# Recognition of a ribonuclease P protein by a minibinder

A tyrosine projects from a helix of the target, offering both an aromatic face and a hydroxyl group beside a β-sheet fringed with basic residues. The target is the ribonuclease P protein component of Oleidesulfovibrio alaskensis, and its designed partner is a 65-residue minibinder. All structures and substitution effects described here are computed, not measured.

Target sequence: MLARPSRLTRRPDYVACYNTGRRYFSKHFIVFALEREGAAPVWRYGLAVSRKVGDAVRRNRTKRVLREFFRLYQDDMPGGMDLVVVPKRRLDPRRVTLDLAVQELLPLMREIRDSLCREANDGTP

Starting binder: QVYVPLSTFARIADNIEAQGDPVAAAVLRRRAHEITEYISIAEVTGFLVDIFDEAERERRRRAAQ

Predicted starting complex, target first:
């Protein structure tokens, strides 16, 4: 039975990620990652697609692709995190595909997880 | 609709700098004055995207000397 990943639905949670979260970059995306204290290894995600990236139809398609990414790769996400994914202006919404999301976001999720382990363990490389 | 006070951008810039990105922090501090009233989270998102795009261009310019 597949669990559904929890979504950030409240705008103050997005602001917290922008204010305090760490930033991770790919060619076409920014990910804001904020560690949640005291939570079980539950992660949540938010999608923030600027009006500057495209019209409503294109923005909604972009969100749909990103929701599918998180649904399919939920076992790869860093636990205990709030994650906000923001497409950059250089992203052509017509080029947004699941393959693009996997190519760019999956390595960032692994980097975020590695960053948590380093911080928790003193991170002596 | 969530309104973001101007003091939030100062805290964001401080956090960016503390996390090792002084170029992006400087760009944000210079441009925070462009936001003169409460704005929506979507507008904040777009503004931050522009800040990081500008910082990326500046870093590339500096690396190329």
């Amino acid at each position: 039975m597949l669990a559904r990943p929890s979504r950030l639905t409240r705008r103050p949670d997005y602001v917290a990620c922008y204010n305090t979260g760490r930033r991770y970059f790919s060619k076409h995306f920014i990910v804001f990652a904020l560690e949640r204290e005291g939570a079980a290894p539950v992660w949540r995600y938010g999608l923030a697609v600027s009006r500057k990236v495209g019209d409503a139809v294109r923005r909604n398609r972009t969100k749909r692709v990103l929701r599918e990414f998180f649904r399919l790769y939920q076992d790869d996400m860093p636990g205990g995190m709030d994650l906000v994914v923001v497409p950059k202006r250089r992203l052509d919404p017509r080029r947004v595909t699941l393959d693009l999301a996997v190519q760019e976001l999956l390595p960032l999720m692994r980097e975020i997880r590695d960053s948590l382990c380093r911080e928790a363990n003193d991170g002596t490389p | 609709q969530v309104y973001v006070p101007l003091s939030t951008f100062a805290r964001i810039a401080d956090n960016i700098e503390a996390q090792g990105d002084p170029v992006a922090a400087a760009v944000l501090r210079r441009r925070a004055h462009e936001i003169t009233e409460y704005i929506s989270i979507a507008e904040v998102t777009g503004f931050l995207v522009d800040i990081f795009d500008e910082a990326e261009r500046e870093r590339r310019r500096r690396a190329a000397q």

Substitutions always refer to the binder. Each mutant is built on the best design so far, called the reference, and compared with it.

## 1. p.Asn15Gln, p.Thr45Ile and p.Gly46His

Binder Asn15, in helix 1, hydrogen-bonds to the target backbone at Asn19 and Thr20. In binder helix 3, Thr45 hydrogen-bonds to that target tyrosine, Tyr18, and rests against Ala48 and Val86, while Gly46 grazes target Ser50 and Lys52. As a result of these substitutions, much predicted affinity is lost. No reliable binding mode emerges. Crowding along helix 3 is plausible, but no single substitution can be blamed.

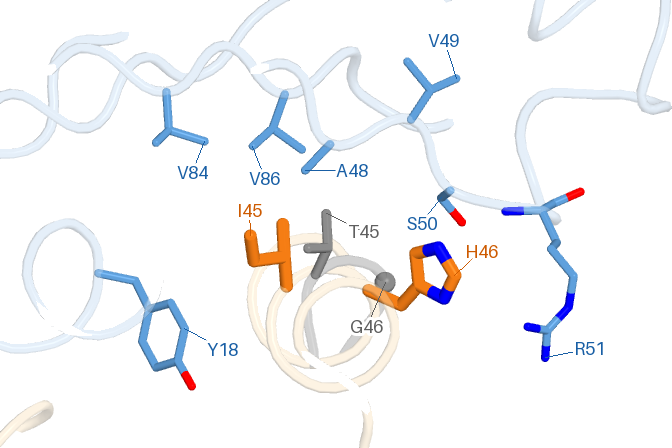
Binder p.Thr45Ile and p.Gly46His near target Tyr18, Ala48 and Ser50, with old side chains gray, new ones orange and target residues blue. Here and below, any dashes link polar atoms that lie close in one sampled model; only those that persist from model to model count as bonds in the text.

## 2. p.Asn15Gln and p.Ile41Glu

The same replacement of Asn15 accompanies a change at binder Ile41, which lies against target Arg11, Tyr14 and Tyr18. The pair is predicted to render the binder less potent than the reference. Its placement is uncertain. A carboxylate may be costly to bury beside aromatic rings, although Gln15 could also be responsible.

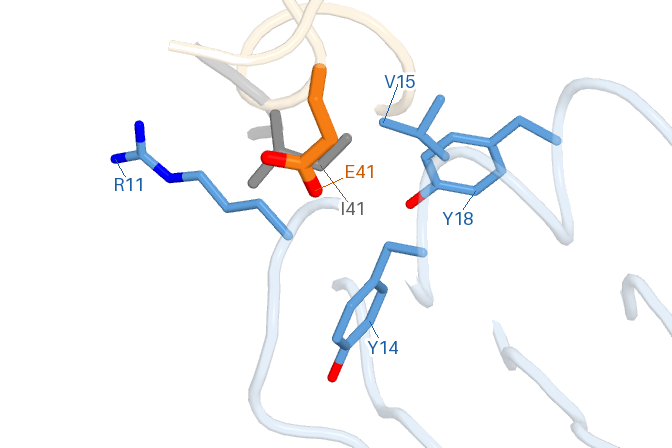
Binder p.Ile41Glu beside target Arg11, Tyr14, Val15 and Tyr18.

## 3. p.Asp21Leu

Binder Asp21 occupies a loop and has no persistent target partner. Here a lone substitution is assessed, and its computed binding is weaker than that of the reference. The complex is poorly defined, and the starting contacts do not explain the loss.

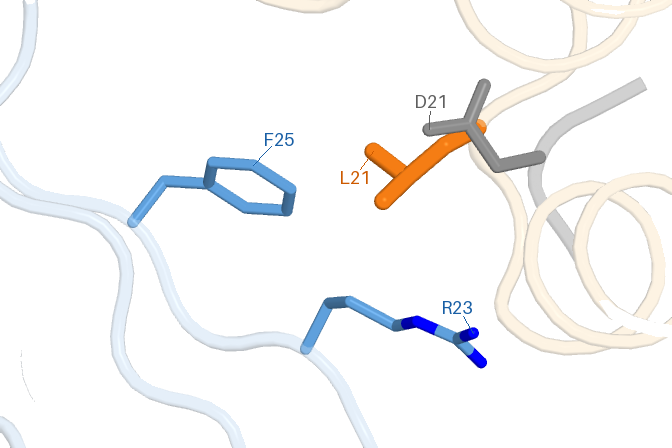
Binder p.Asp21Leu with target Arg23 and Phe25.

## 4. p.Ile39Asp and p.Asp53Glu

Binder loop residue Ile39 makes no lasting target contact, and Asp53, in helix 3, skims target Lys88 and Arg89. The modelled mutant engages the target about as tightly as the reference does. Asp39 brushes target Arg11, and Glu53 extends its light contacts to target Arg90. Both seem too peripheral to matter.

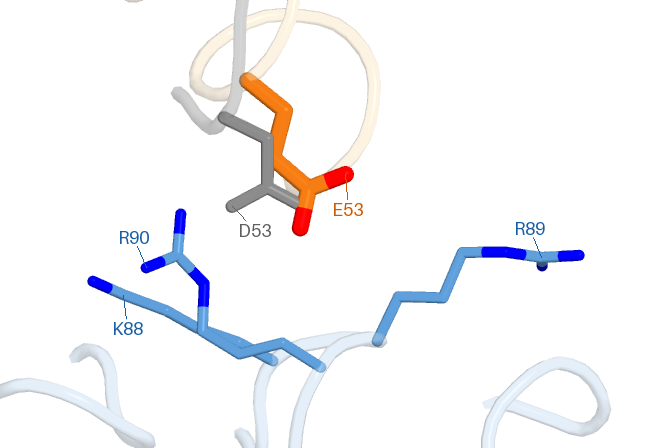
Binder p.Asp53Glu near target Lys88, Arg89 and Arg90.

## 5. p.Ile12Phe, p.Gln19Glu and p.Thr45Glu

In binder helix 1, Ile12 leans on target Tyr18 and Asn19, and Gln19 hydrogen-bonds to target Arg23 and the Gly21 backbone. Thr45 bonds to target Tyr18. Given these substitutions, the binder is expected to bind worse. No dependable arrangement is found. Burying a charge at position 45 is one possible cause.

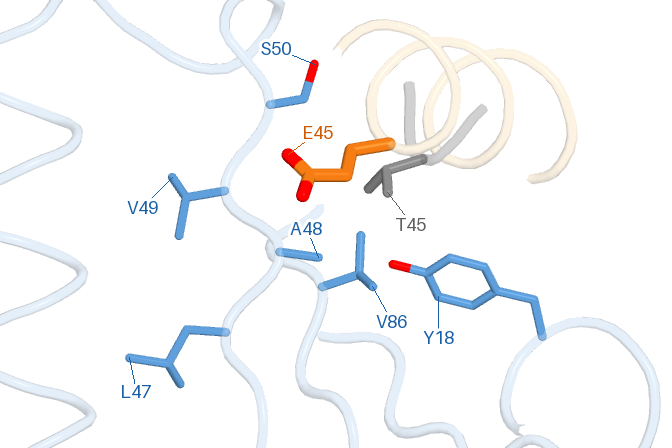
Binder p.Thr45Glu among target Tyr18, Ala48 and Val86.

## 6. p.Arg11Met and p.Phe52Trp

The binder's own Arg11, in helix 1, just reaches target Asn19, while Phe52, in helix 3, nestles against target Arg23, Phe25 and Ile30. The prediction reads as a loss for binding. The new contacts are unresolved, but the indole may be too large for this niche.

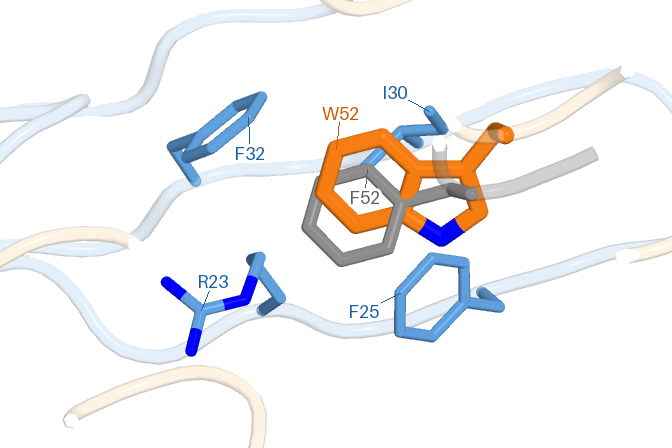
Binder p.Phe52Trp with target Arg23, Phe25, Ile30 and Phe32.

## 7. p.Val2Thr and p.Arg11Leu

Binder loop residue Val2 rests on target Arg11, and binder Arg11 grazes target Asn19. With these substitutions, predicted affinity is essentially neither gained nor lost. Both new side chains keep the old contacts, suggesting tolerant positions. The starting design remains the reference.

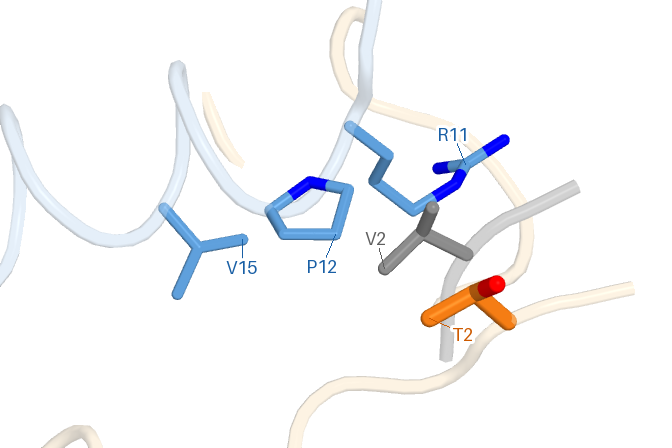
Binder p.Val2Thr beside target Arg11, Pro12 and Val15.

## 8. p.Ile41Tyr and p.Phe52Tyr

Binder Ile41 meets target Arg11, Tyr14 and Tyr18, and Phe52 meets target Arg23, Phe25 and Ile30. The tyrosines are predicted to render the binder more potent, and both are carried forward. Tyr41 contacts target Arg11, Pro12 and Val15. Tyr52 preserves the nonpolar packing and hydrogen-bonds to target Arg23, a plausible benefit, although neither substitution is tested alone.

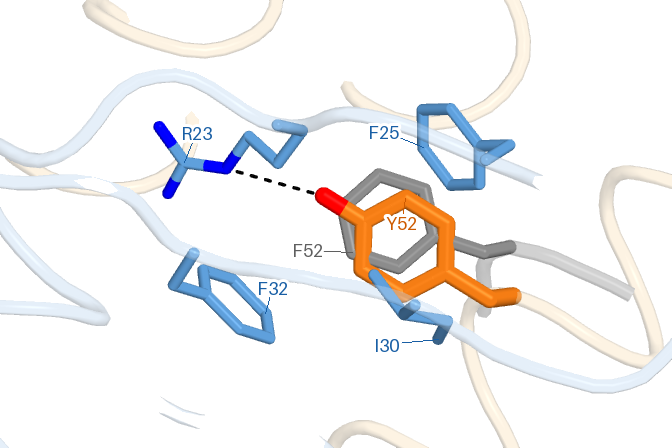
Binder p.Phe52Tyr with target Arg23, Phe25, Ile30 and Phe32.

## 9. p.Thr45Phe

Binder Thr45 still hydrogen-bonds to target Tyr18 and touches Ala48. The computed binding of the phenylalanine mutant is stronger than that of the reference, which it replaces. The ring settles among target Tyr14, Cys17, Tyr18, Phe32, Ala48, Val84 and Val86. The binder shifts, bringing its Ala42 against target Ala48 and its Glu43 into a hydrogen bond with target Ser50. Filling the hydrophobic pocket between helix and sheet apparently outweighs the forfeited bond to Tyr18.

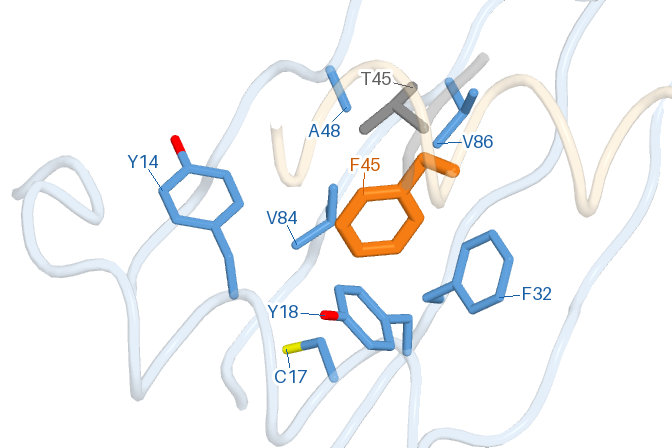
Binder p.Thr45Phe among target Tyr14, Cys17, Tyr18, Phe32, Ala48, Val84 and Val86.

## 10. p.Asp53Glu

Binder Asp53 now makes only glancing contact with target Lys88. The binder bearing glutamate is predicted to engage the target about as tightly as the reference, which stands. Glu53 forms salt bridges with target Lys88 and Arg90, but binder helix 1 loses packing against target Arg22 and Arg23. These effects may cancel, and exposed ion pairs often contribute little.

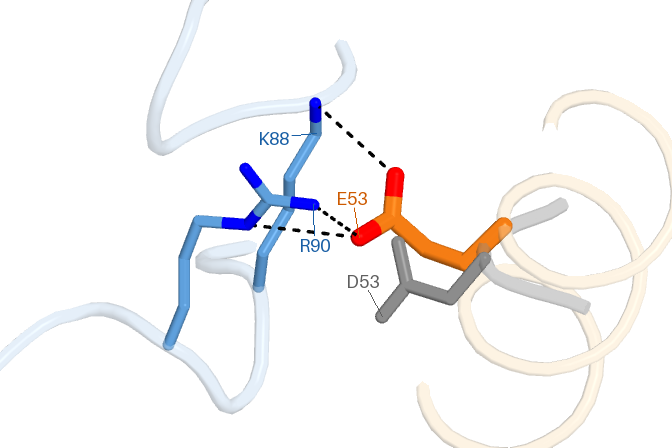
Binder p.Asp53Glu near target Lys88 and Arg90.

## 11. p.Gln19Asp and p.Glu43Tyr

Binder Gln19 lies along target Arg22 and hydrogen-bonds to Arg23. Binder Glu43 bonds to target Ser50 and pairs with Arg51. Given both substitutions, the binder is expected to bind worse. Asp19 gains a salt bridge to target Arg23, while Tyr43 merely leans on target Lys52. Losing the glutamate's polar network is a likely cost.

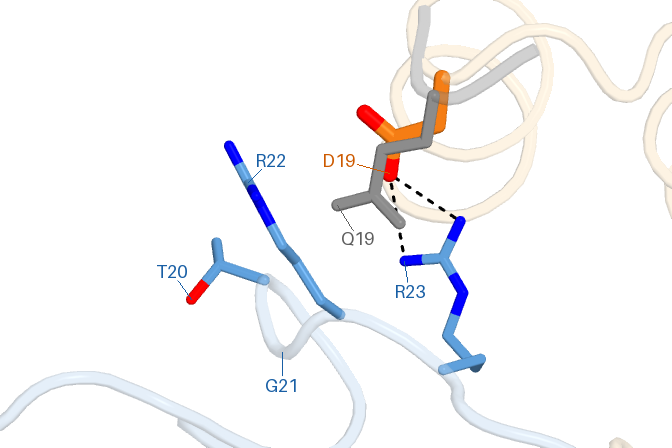
Binder p.Gln19Asp beside target Gly21, Arg22 and Arg23.

## 12. p.Tyr3Gln and p.Asp50His

Binder loop residue Tyr3 has no regular target partner, whereas Asp50, in helix 3, forms salt bridges with target Lys52 and Arg89. The computed verdict is a loss for binding. Gln3 remains unengaged and His50 only brushes target Arg89, so the missing ion pairs are the probable cause.

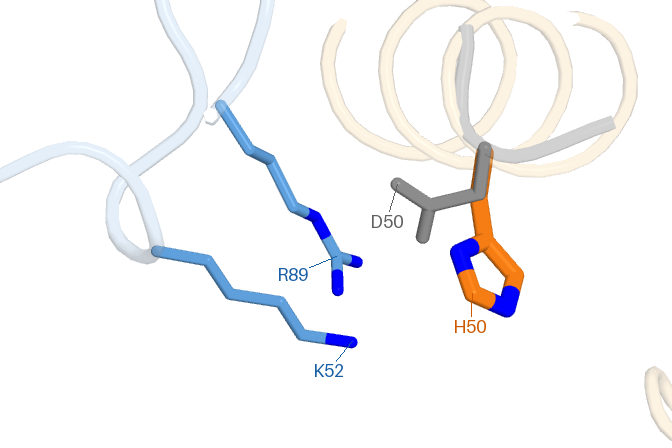
Binder p.Asp50His with target Lys52 and Arg89.

## 13. p.Tyr41Ile, p.Glu43Asp and p.Asp53Glu

Binder Tyr41 rests on target Arg11 and Tyr14, Glu43 holds target Ser50 and Arg51, and Asp53 skims target Lys88. These substitutions leave predicted affinity about level and are not retained. Ile41 still touches target Tyr14, and Glu53 again bridges to target Lys88 and Arg90. Asp43 keeps both partners, suggesting that charge matters more than length there.

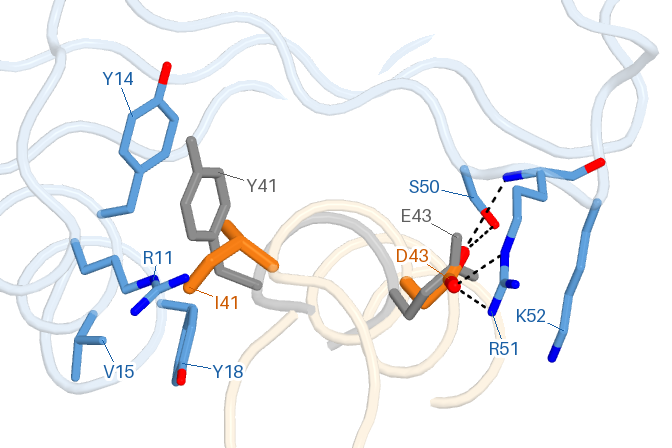
Binder p.Glu43Asp and p.Tyr41Ile near target Arg11, Tyr14, Ser50 and Arg51.

## 14. p.Asp21Lys and p.Phe47Ile

Binder Asp21 now lightly touches target Arg23, as Phe47, in helix 3, does target Lys52. The pair is predicted to render the binder far less potent. Lys21 lies against target Phe25, and Ile47 has no sustained target contact. A positive charge near target Arg23 may be unfavorable, or Phe47 may support the binder's fold.

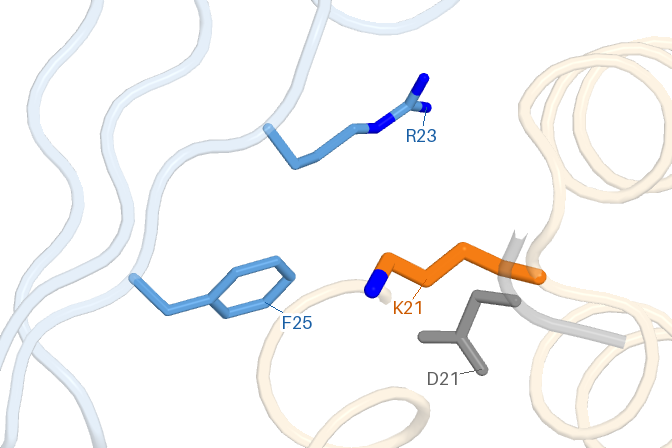
Binder p.Asp21Lys with target Arg23 and Phe25.

## 15. p.Asn15Thr and p.Phe45Val

Binder Asn15 now grazes target Asn19 and Thr20, while Phe45 fills the pocket. This mutant's modelled binding is far weaker than that of the reference. Thr15 stays marginal, and Val45 fails to reach target Tyr14, Cys17, Phe32 and Val84. Together with mutant 9, this points to an underfilled pocket.

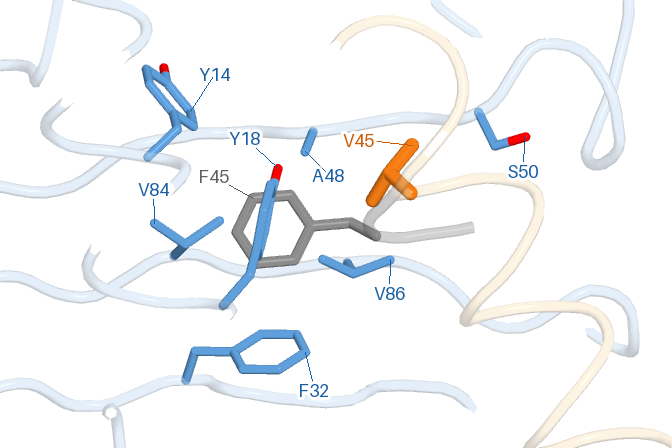
Binder p.Phe45Val among target Tyr14, Tyr18, Phe32, Ala48 and Val86.

## 16. p.Ile16Trp, p.Gln19Thr and p.Tyr41Ser

In binder helix 1, Ile16 leans on target Arg23 and Gln19 hydrogen-bonds to it. Tyr41 rests on target Arg11 and Tyr14. The binder bearing these substitutions is predicted to engage the target more tightly, and it becomes the reference. Trp16 and Thr19 inherit their predecessors' roles at target Arg23, which gains a salt bridge from binder Asp21. Ser41 hydrogen-bonds to target Arg11 and still touches Tyr14. Better pairing with both arginines may explain the gain, though the contributions cannot be separated.

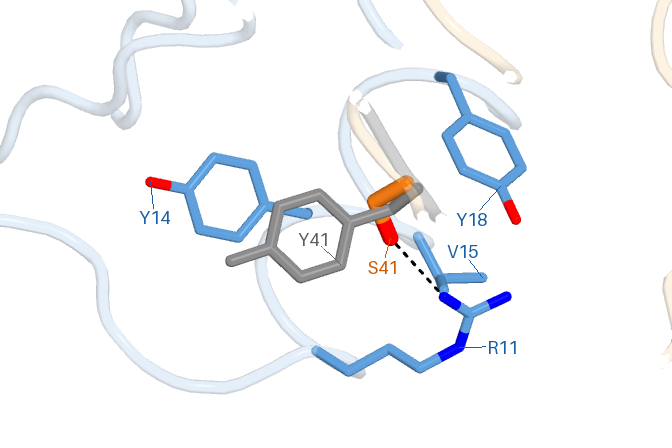
Binder p.Tyr41Ser beside target Arg11, Tyr14, Val15 and Tyr18.

## What the target wants

The best design is mutant 16, which carries p.Ile16Trp, p.Gln19Thr, p.Ile41Ser, p.Thr45Phe and p.Phe52Tyr relative to the start. It is predicted to bind far better than the starting design, with a confidently modelled interface.

Final binder: QVYVPLSTFARIADNWEATGDPVAAAVLRRRAHEITEYISSAEVFGFLVDIYDEAERERRRRAAQ

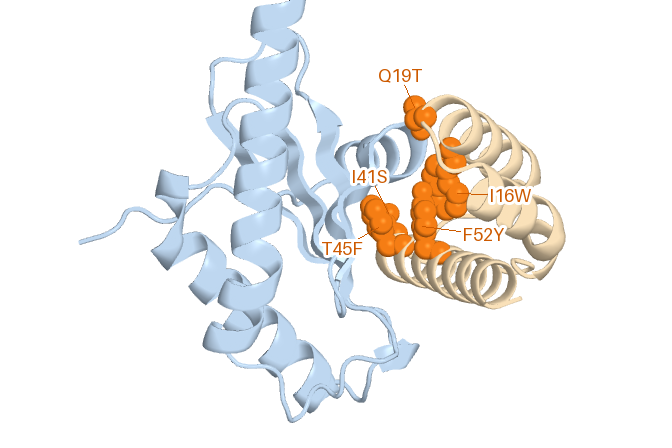
The whole final complex, with the target pale blue, the binder pale orange and side chains that differ from the start as orange spheres.

The predictions most clearly favor phenylalanine at binder position 45, filling the pocket beside target Tyr18, with nonpolar binder Ile12, Val44 and Leu48 covering that tyrosine. Around this core they favor partners for the target's basic residues: Trp16, Thr19, Asp21 and Tyr52 for target Arg23, an acid at position 43 for target Arg51, and Asp50 for target Lys52 and Arg89. Binder position 41 accepts varied uncharged side chains, and extra salt bridges from position 53 bring no evident gain.

The predictions disfavor leucine in place of binder Asp21. Judging from combined substitutions only, they also disfavor lysine there, β-branched or acidic residues at 45, glutamate at 41, tryptophan at 52, and removal of the acids at 43 and 50.